Computed effects of antibody Fv edits at a Zooshikella PilZ domain-containing protein

Target, the PilZ domain-containing protein: MSEDQGIEQRRHPRRGIKWKVLIRDKAKEVVVGRTVNVSVSGALIEVSHKYNINEAVDIQIAAVYLGKKIKILSRAVVRHTVVRTSDFQIGIEFNGLKPEMAQFLDDFASGVI

Starting Fv, numbered sequentially along each chain: VH: DVQLQESGPSLVKPSQTLSLTCSVTGDSISSGRWSWIRKFPGNRLEYMGYVLGDLLTFYNPSLKSRISITRDTSKNQYYLDLNSVTTEDTATYYCANGVMQYWGQGTLVTVSA VL: DIVLTQSPATLSVTPGNSVSLSCRASQSVGSIFHWYQQKSHESPRLLIKAASTRVSGIPSRFSGSGSGTDFTLSINSVETEDFGMYFCQQTNTAAFTFGGGTKLEIK

All structures and outcomes here were predicted computationally, and binding was never measured.

Mutant 1. Heavy-chain R33→P, in CDR-H1, scored far below the parent (the best design so far, here the starting Fv). The arginine had formed a salt bridge with D107 on a target helix, whereas the uncharged proline lay against target V112 and I113. The pose shifted, and heavy-chain L52 left target E100, Q103 and F104. New contacts at the target's C-terminal tail evidently did not compensate.

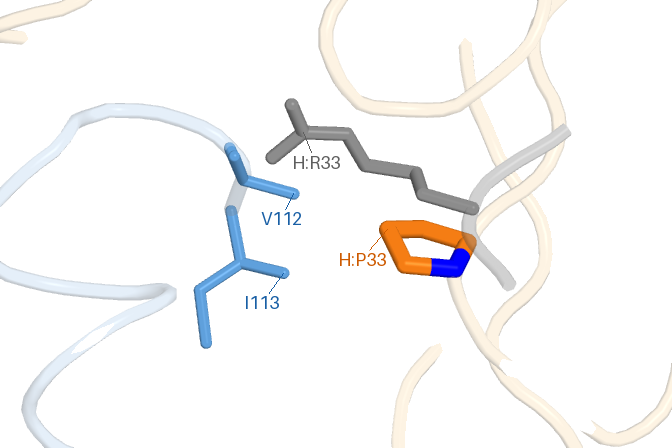
Heavy-chain R33→P near target V112 and I113, with the old binder laid onto the new pose (old side chain gray, new orange, target residues blue). The close-ups each come from a single predicted structure, whose polar contacts are dashed; the text goes by what most predictions agree on, which may be fewer bonds.

Mutant 2. Heavy-chain R33→S also greatly underperformed in silico. Serine hydrogen-bonded to target D107, but the charge pairing was gone, as was the packing of light-chain I32 on target I113 and light-chain A50 on target G111. A short, neutral donor appeared to be a poor substitute for arginine.

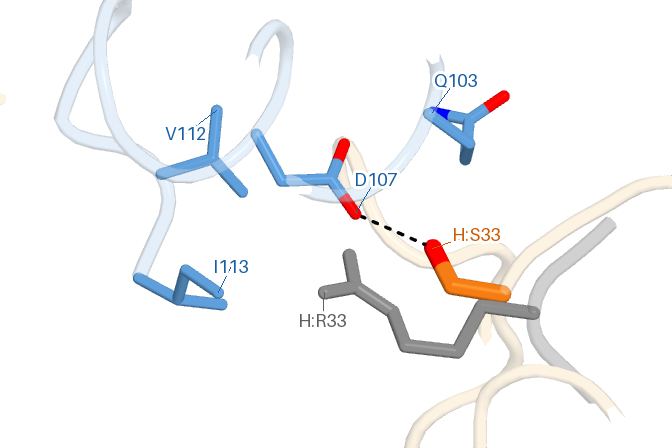
Heavy-chain R33→S with target Q103, D107, V112 and I113.

Mutant 3. Heavy-chain R33→E and F58→R with light-chain I32→E were predicted to be severely damaging, and the Fv could not be placed reliably. Glutamate at heavy-chain 33 would be expected to repel target D107. The other edits put charges where hydrophobic side chains had met target L66, G111 and I113, so any of them could have contributed.

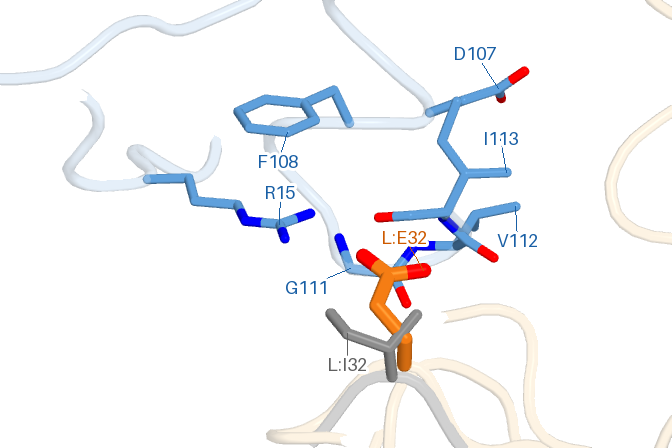
Light-chain I32→E, laid onto the parent's pose, near target R15, G111 and I113.

Mutant 4. Light-chain H34→K, in CDR-L1, was predicted to impair binding sharply, leaving no dependable pose. The histidine had both rested against target V112 and hydrogen-bonded to its backbone. A flexible, charged lysine probably could not reproduce the ring's combination of packing and directed bonding.

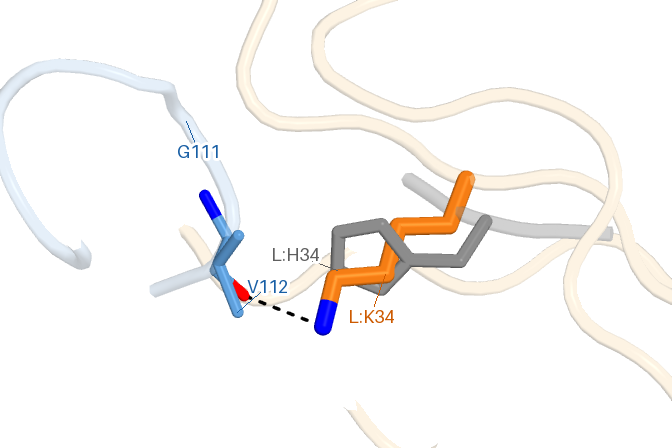
Light-chain H34→K with target G111 and V112.

Mutant 5. Heavy-chain L52→F and L56→I with light-chain F96→Q scored far below the parent, and the binding mode became uncertain. The CDR-H2 leucines had covered target E100, Q103 and F104 (L52) and Y65, K68 and I70 (L56), while light-chain F96 only grazed target Y65. Added bulk or altered branching may have spoiled the fit, although no edit was isolated.

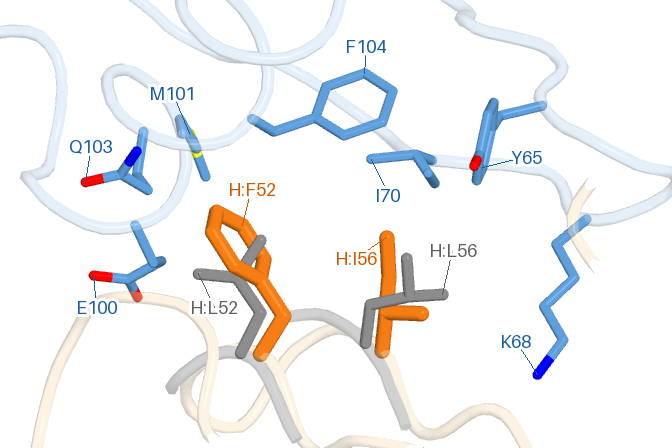
Heavy-chain L52→F and L56→I, laid onto the parent's pose, near target Y65, I70, E100 and F104.

Mutant 6. Light-chain S31→G, I32→V and F33→G underperformed heavily in silico and gave no reliable complex. Of these residues, only I32 had made substantial contact, with target G111 and I113. The glycines may have loosened CDR-L1, and the shorter valine may have offered the tail less surface.

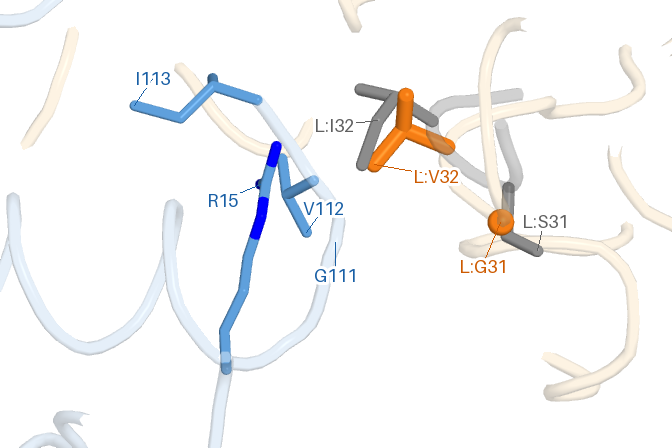
Light-chain S31→G and I32→V with target R15, G111, V112 and I113.

Mutant 7. Heavy-chain L55→M, in CDR-H2, was predicted to impair binding. Methionine kept the leucine's contacts with target I70, E100 and M101 but missed F104. Heavy-chain L52 and L56 also lost target E100 and K68, respectively. Branched leucine seemed to fill this largely hydrophobic patch better than a linear side chain.

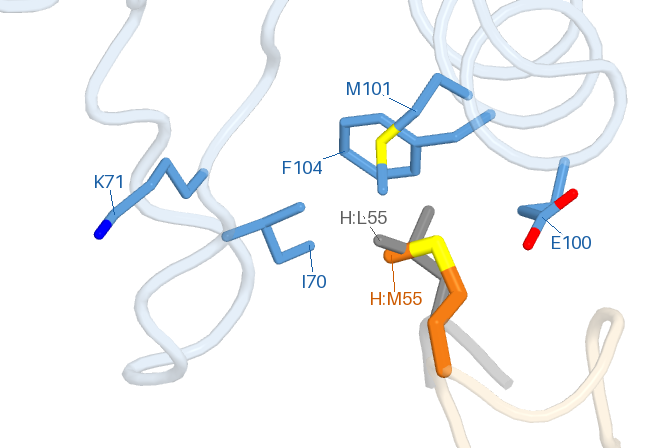
Heavy-chain L55→M with target I70, E100, M101 and F104.

Mutant 8. Heavy-chain S31→A, L56→F and V99→T scored below the parent. The alanine only brushed target P99, the phenylalanine kept target Y65 and I70 but lost K68, and the more polar threonine gave up valine's contact with target V112. Heavy-chain L55 also left target F104. Thinner packing may explain the decline, but it could not be assigned to one edit.

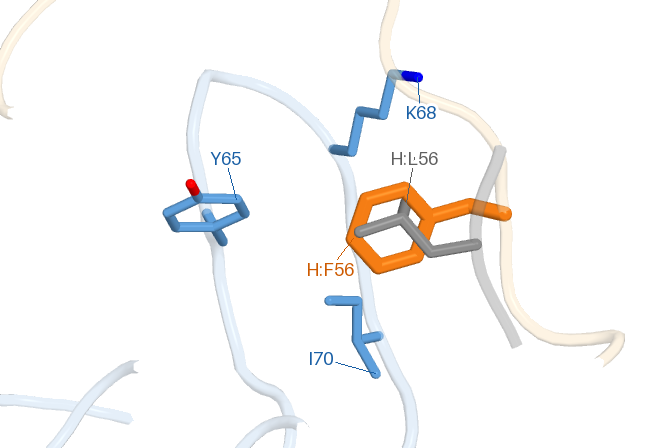
Heavy-chain L56→F with target Y65, K68 and I70.

Mutant 9. Heavy-chain F58→L, in CDR-H2, outperformed the parent in silico. Phenylalanine had lain against target L66, and leucine kept that contact while also reaching target K68. The smaller aliphatic side chain may have settled more easily between L66 and the lysine's hydrocarbon stem. The edit was carried forward into a new parent.

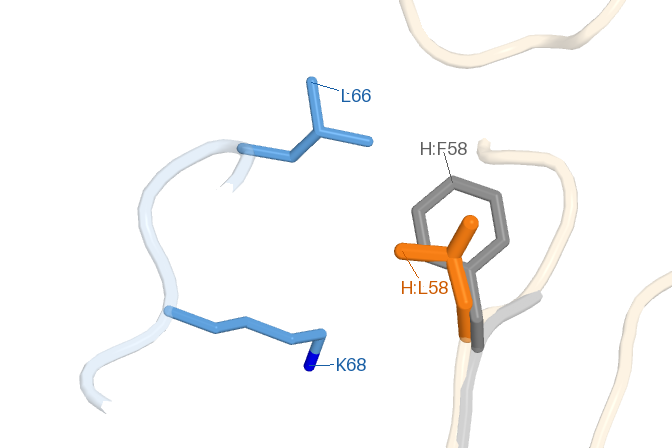
Heavy-chain F58→L with target L66 and K68.

Mutant 10. Heavy-chain S31→A, now alone, was predicted to be tolerated, scoring about level with the parent. Alanine sat against target P99 as serine had, suggesting that the hydroxyl was dispensable. The edit was not retained.

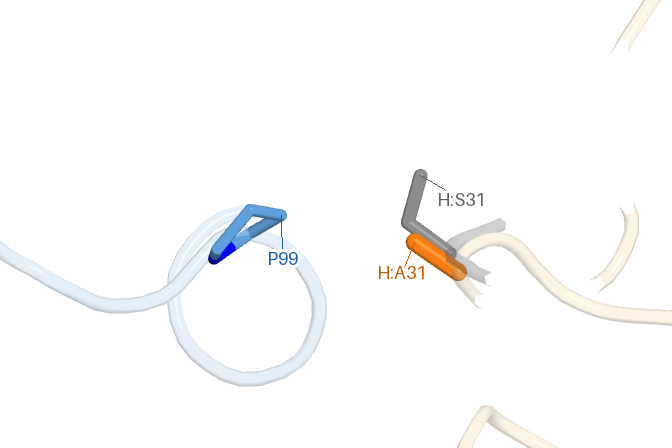
Heavy-chain S31→A with target P99.

Mutant 11. Heavy-chain T57→I, in CDR-H2, made little predicted difference and was not kept. Both residues made only marginal contact with target K68. The hydrogen bond from this position in the starting Fv had involved the backbone, consistent with a minor role for the side chain.

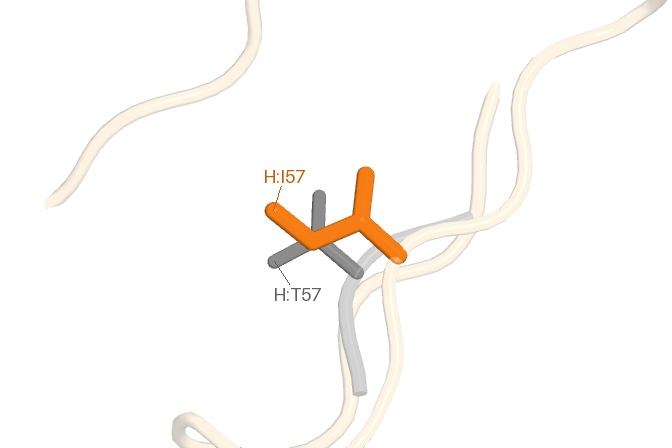
Heavy-chain T57→I, with no target residue close enough to be drawn.

Mutant 12. Heavy-chain G32→S and L56→W with light-chain I32→W were predicted to be highly damaging, and no pose was well supported. The glycine had only skirted target Q103, but the leucine had nestled among target Y65, K68, I70 and F104, and the isoleucine against G111 and I113. Tryptophan may have crowded either site, although the serine could also have contributed.

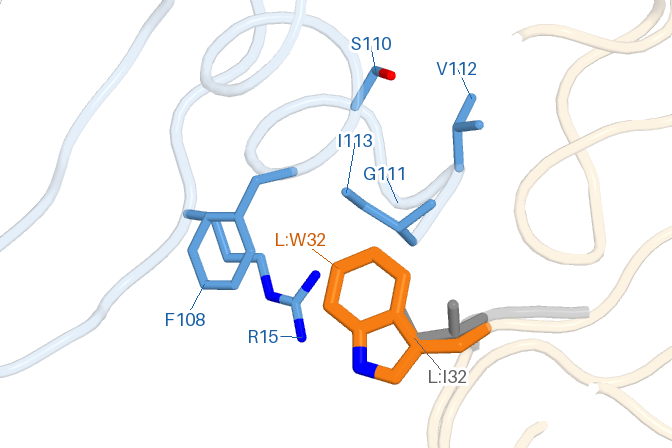
Light-chain I32→W, laid onto the parent's pose, near target R15, F108, G111 and I113.

Mutant 13. Heavy-chain R33→I and Y50→W with light-chain K49→N scored far below the parent. Isoleucine exchanged the salt bridge to target D107 for contact with I113, tryptophan firmed up a faint contact with target Y65, and the framework asparagine lost a slight one with V112. Heavy-chain L52 and L55 also lost some packing. Given mutants 1 and 2, removal of the arginine was the likeliest cause.

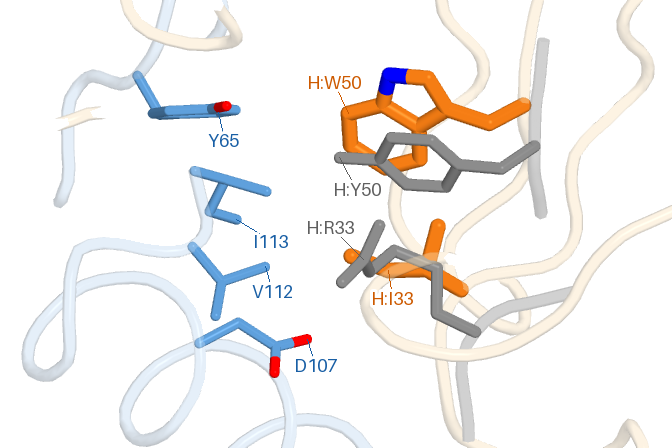
Heavy-chain R33→I and Y50→W with target Y65, D107, V112 and I113.

Mutant 14. Heavy-chain V99→I, in CDR-H3, was roughly neutral in silico and was not adopted. Isoleucine met target V112 as valine had, and contacts elsewhere were rearranged without net benefit. The extra carbon apparently fitted but added little.

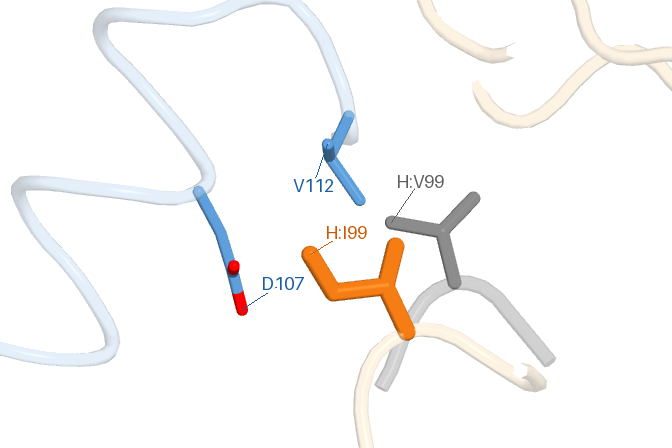
Heavy-chain V99→I with target D107 and V112.

Mutant 15. Heavy-chain V99→A with light-chain S31→K and I32→L was predicted to improve binding. Neither the alanine nor the lysine held a steady target contact, although the valine had packed against V112. The leucine kept target G111 and traded I113 for R15, while heavy-chain R33 and light-chain F96 took up I113. This repacking around the tail may have provided the advantage, but no edit could be credited individually. All three passed into the new parent.

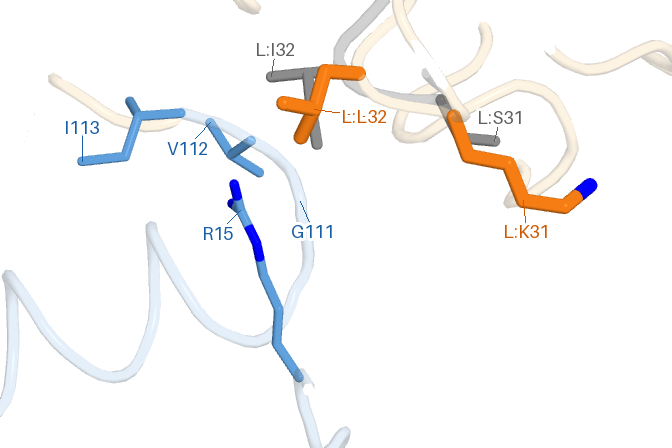
Light-chain S31→K and I32→L with target R15, G111, V112 and I113.

Mutant 16. Heavy-chain G32→S, in CDR-H1, underperformed the parent in silico. Glycine's slight contact with target Q103 disappeared, its neighbors S31 and R33 lost target E100 and I113, and heavy-chain T57 lost its backbone hydrogen bond to target K68. Gains elsewhere, including a hydrogen bond from heavy-chain Y50 to target D107, did not offset this. Glycine may permit a loop shape that serine disfavors.

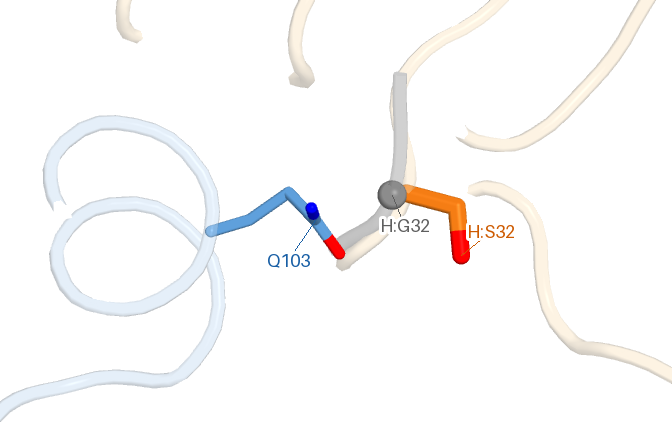
Heavy-chain G32→S with target Q103.

Mutant 17. Heavy-chain G53→Y with light-chain K49→N and T91→W was predicted to impair binding severely, and the Fv found no convincing position. The glycine and lysine had lain at the fringes of target E100 and V112, while the threonine, in CDR-L3, had hydrogen-bonded to the V112 backbone. Loss of that hydroxyl or crowding by either aromatic ring could have been responsible.

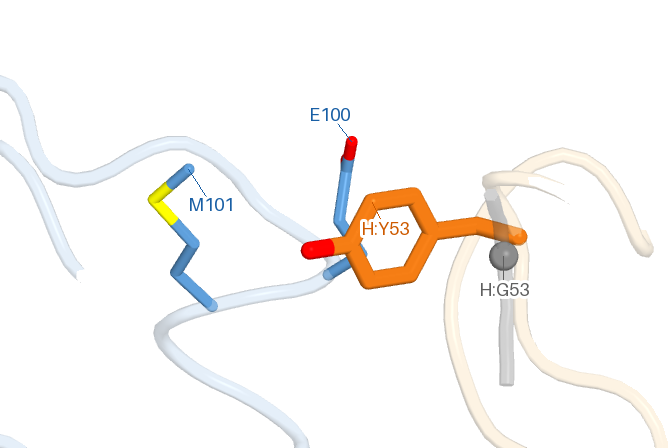
Heavy-chain G53→Y, laid onto the parent's pose, near target E100 and M101.

Mutant 18. Heavy-chain Y50→R with light-chain L32→H and T91→I scored far below the parent. Arginine, like tyrosine, only grazed target Y65 and I113. Histidine replaced packing on target R15 and G111 with a hydrogen bond to R15, and isoleucine touched target I113 but lacked threonine's bond to the V112 backbone. Heavy-chain S31 also left target P99 and E100. A weakened hold on the tail was a plausible cause, though the edits were not separated.

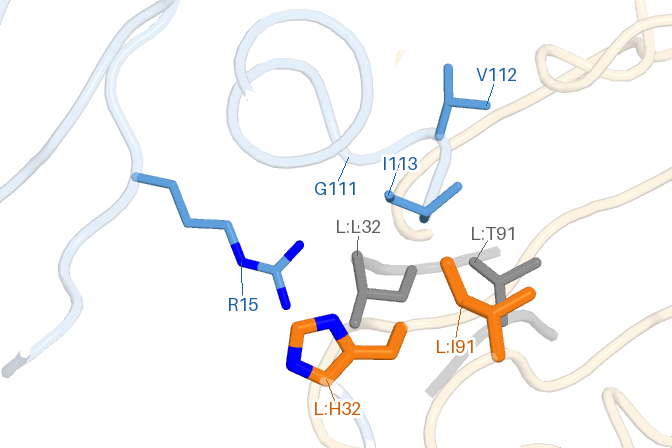
Light-chain L32→H and T91→I with target R15, G111, V112 and I113.

The best design overall was mutant 15, carrying heavy-chain F58→L and V99→A and light-chain S31→K and I32→L. It scored far above the starting Fv and had a confidently predicted interface.

Final Fv: VH: DVQLQESGPSLVKPSQTLSLTCSVTGDSISSGRWSWIRKFPGNRLEYMGYVLGDLLTLYNPSLKSRISITRDTSKNQYYLDLNSVTTEDTATYYCANGAMQYWGQGTLVTVSA VL: DIVLTQSPATLSVTPGNSVSLSCRASQSVGKLFHWYQQKSHESPRLLIKAASTRVSGIPSRFSGSGSGTDFTLSINSVETEDFGMYFCQQTNTAAFTFGGGTKLEIK

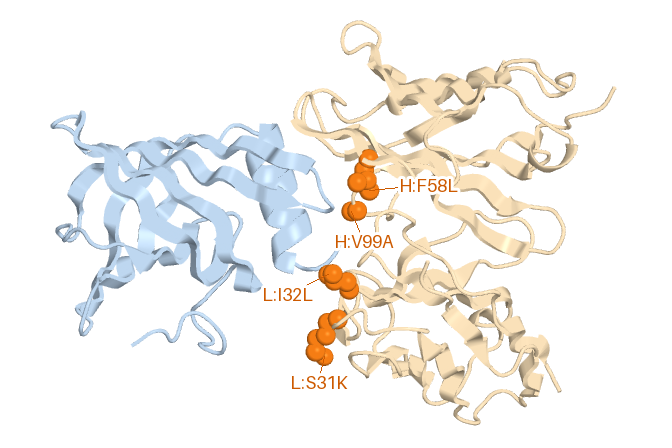
The final complex, with the target pale blue, the Fv pale orange and side chains that differ from the start shown as orange spheres.

Against this target, the predictions favored arginine at heavy-chain 33, paired with target D107, and leucines at heavy-chain 52, 55, 56 and 58, covering target L66, the strand residues Y65, K68 and I70, and the helix residues E100, M101 and F104. Leucine's advantage was isolated only at 55, over methionine, and at 58, over phenylalanine. At the target's tail, they favored light-chain H34 and, on evidence from combined edits, T91 as hydrogen-bond partners for the V112 backbone. Nonpolar light-chain L32, A50 and F96 supplied packing against target R15, G111 and I113. Heavy-chain 31, 57 and 99 allowed some variation.

The predictions argued against replacing heavy-chain R33, even where new contacts formed, and against lysine at light-chain 34 or serine in place of heavy-chain G32. Large aromatic residues at heavy-chain 52, 53 and 56 or light-chain 32 and 91 were also disfavored, as were polar residues at light-chain 32, although these were tested only alongside other edits.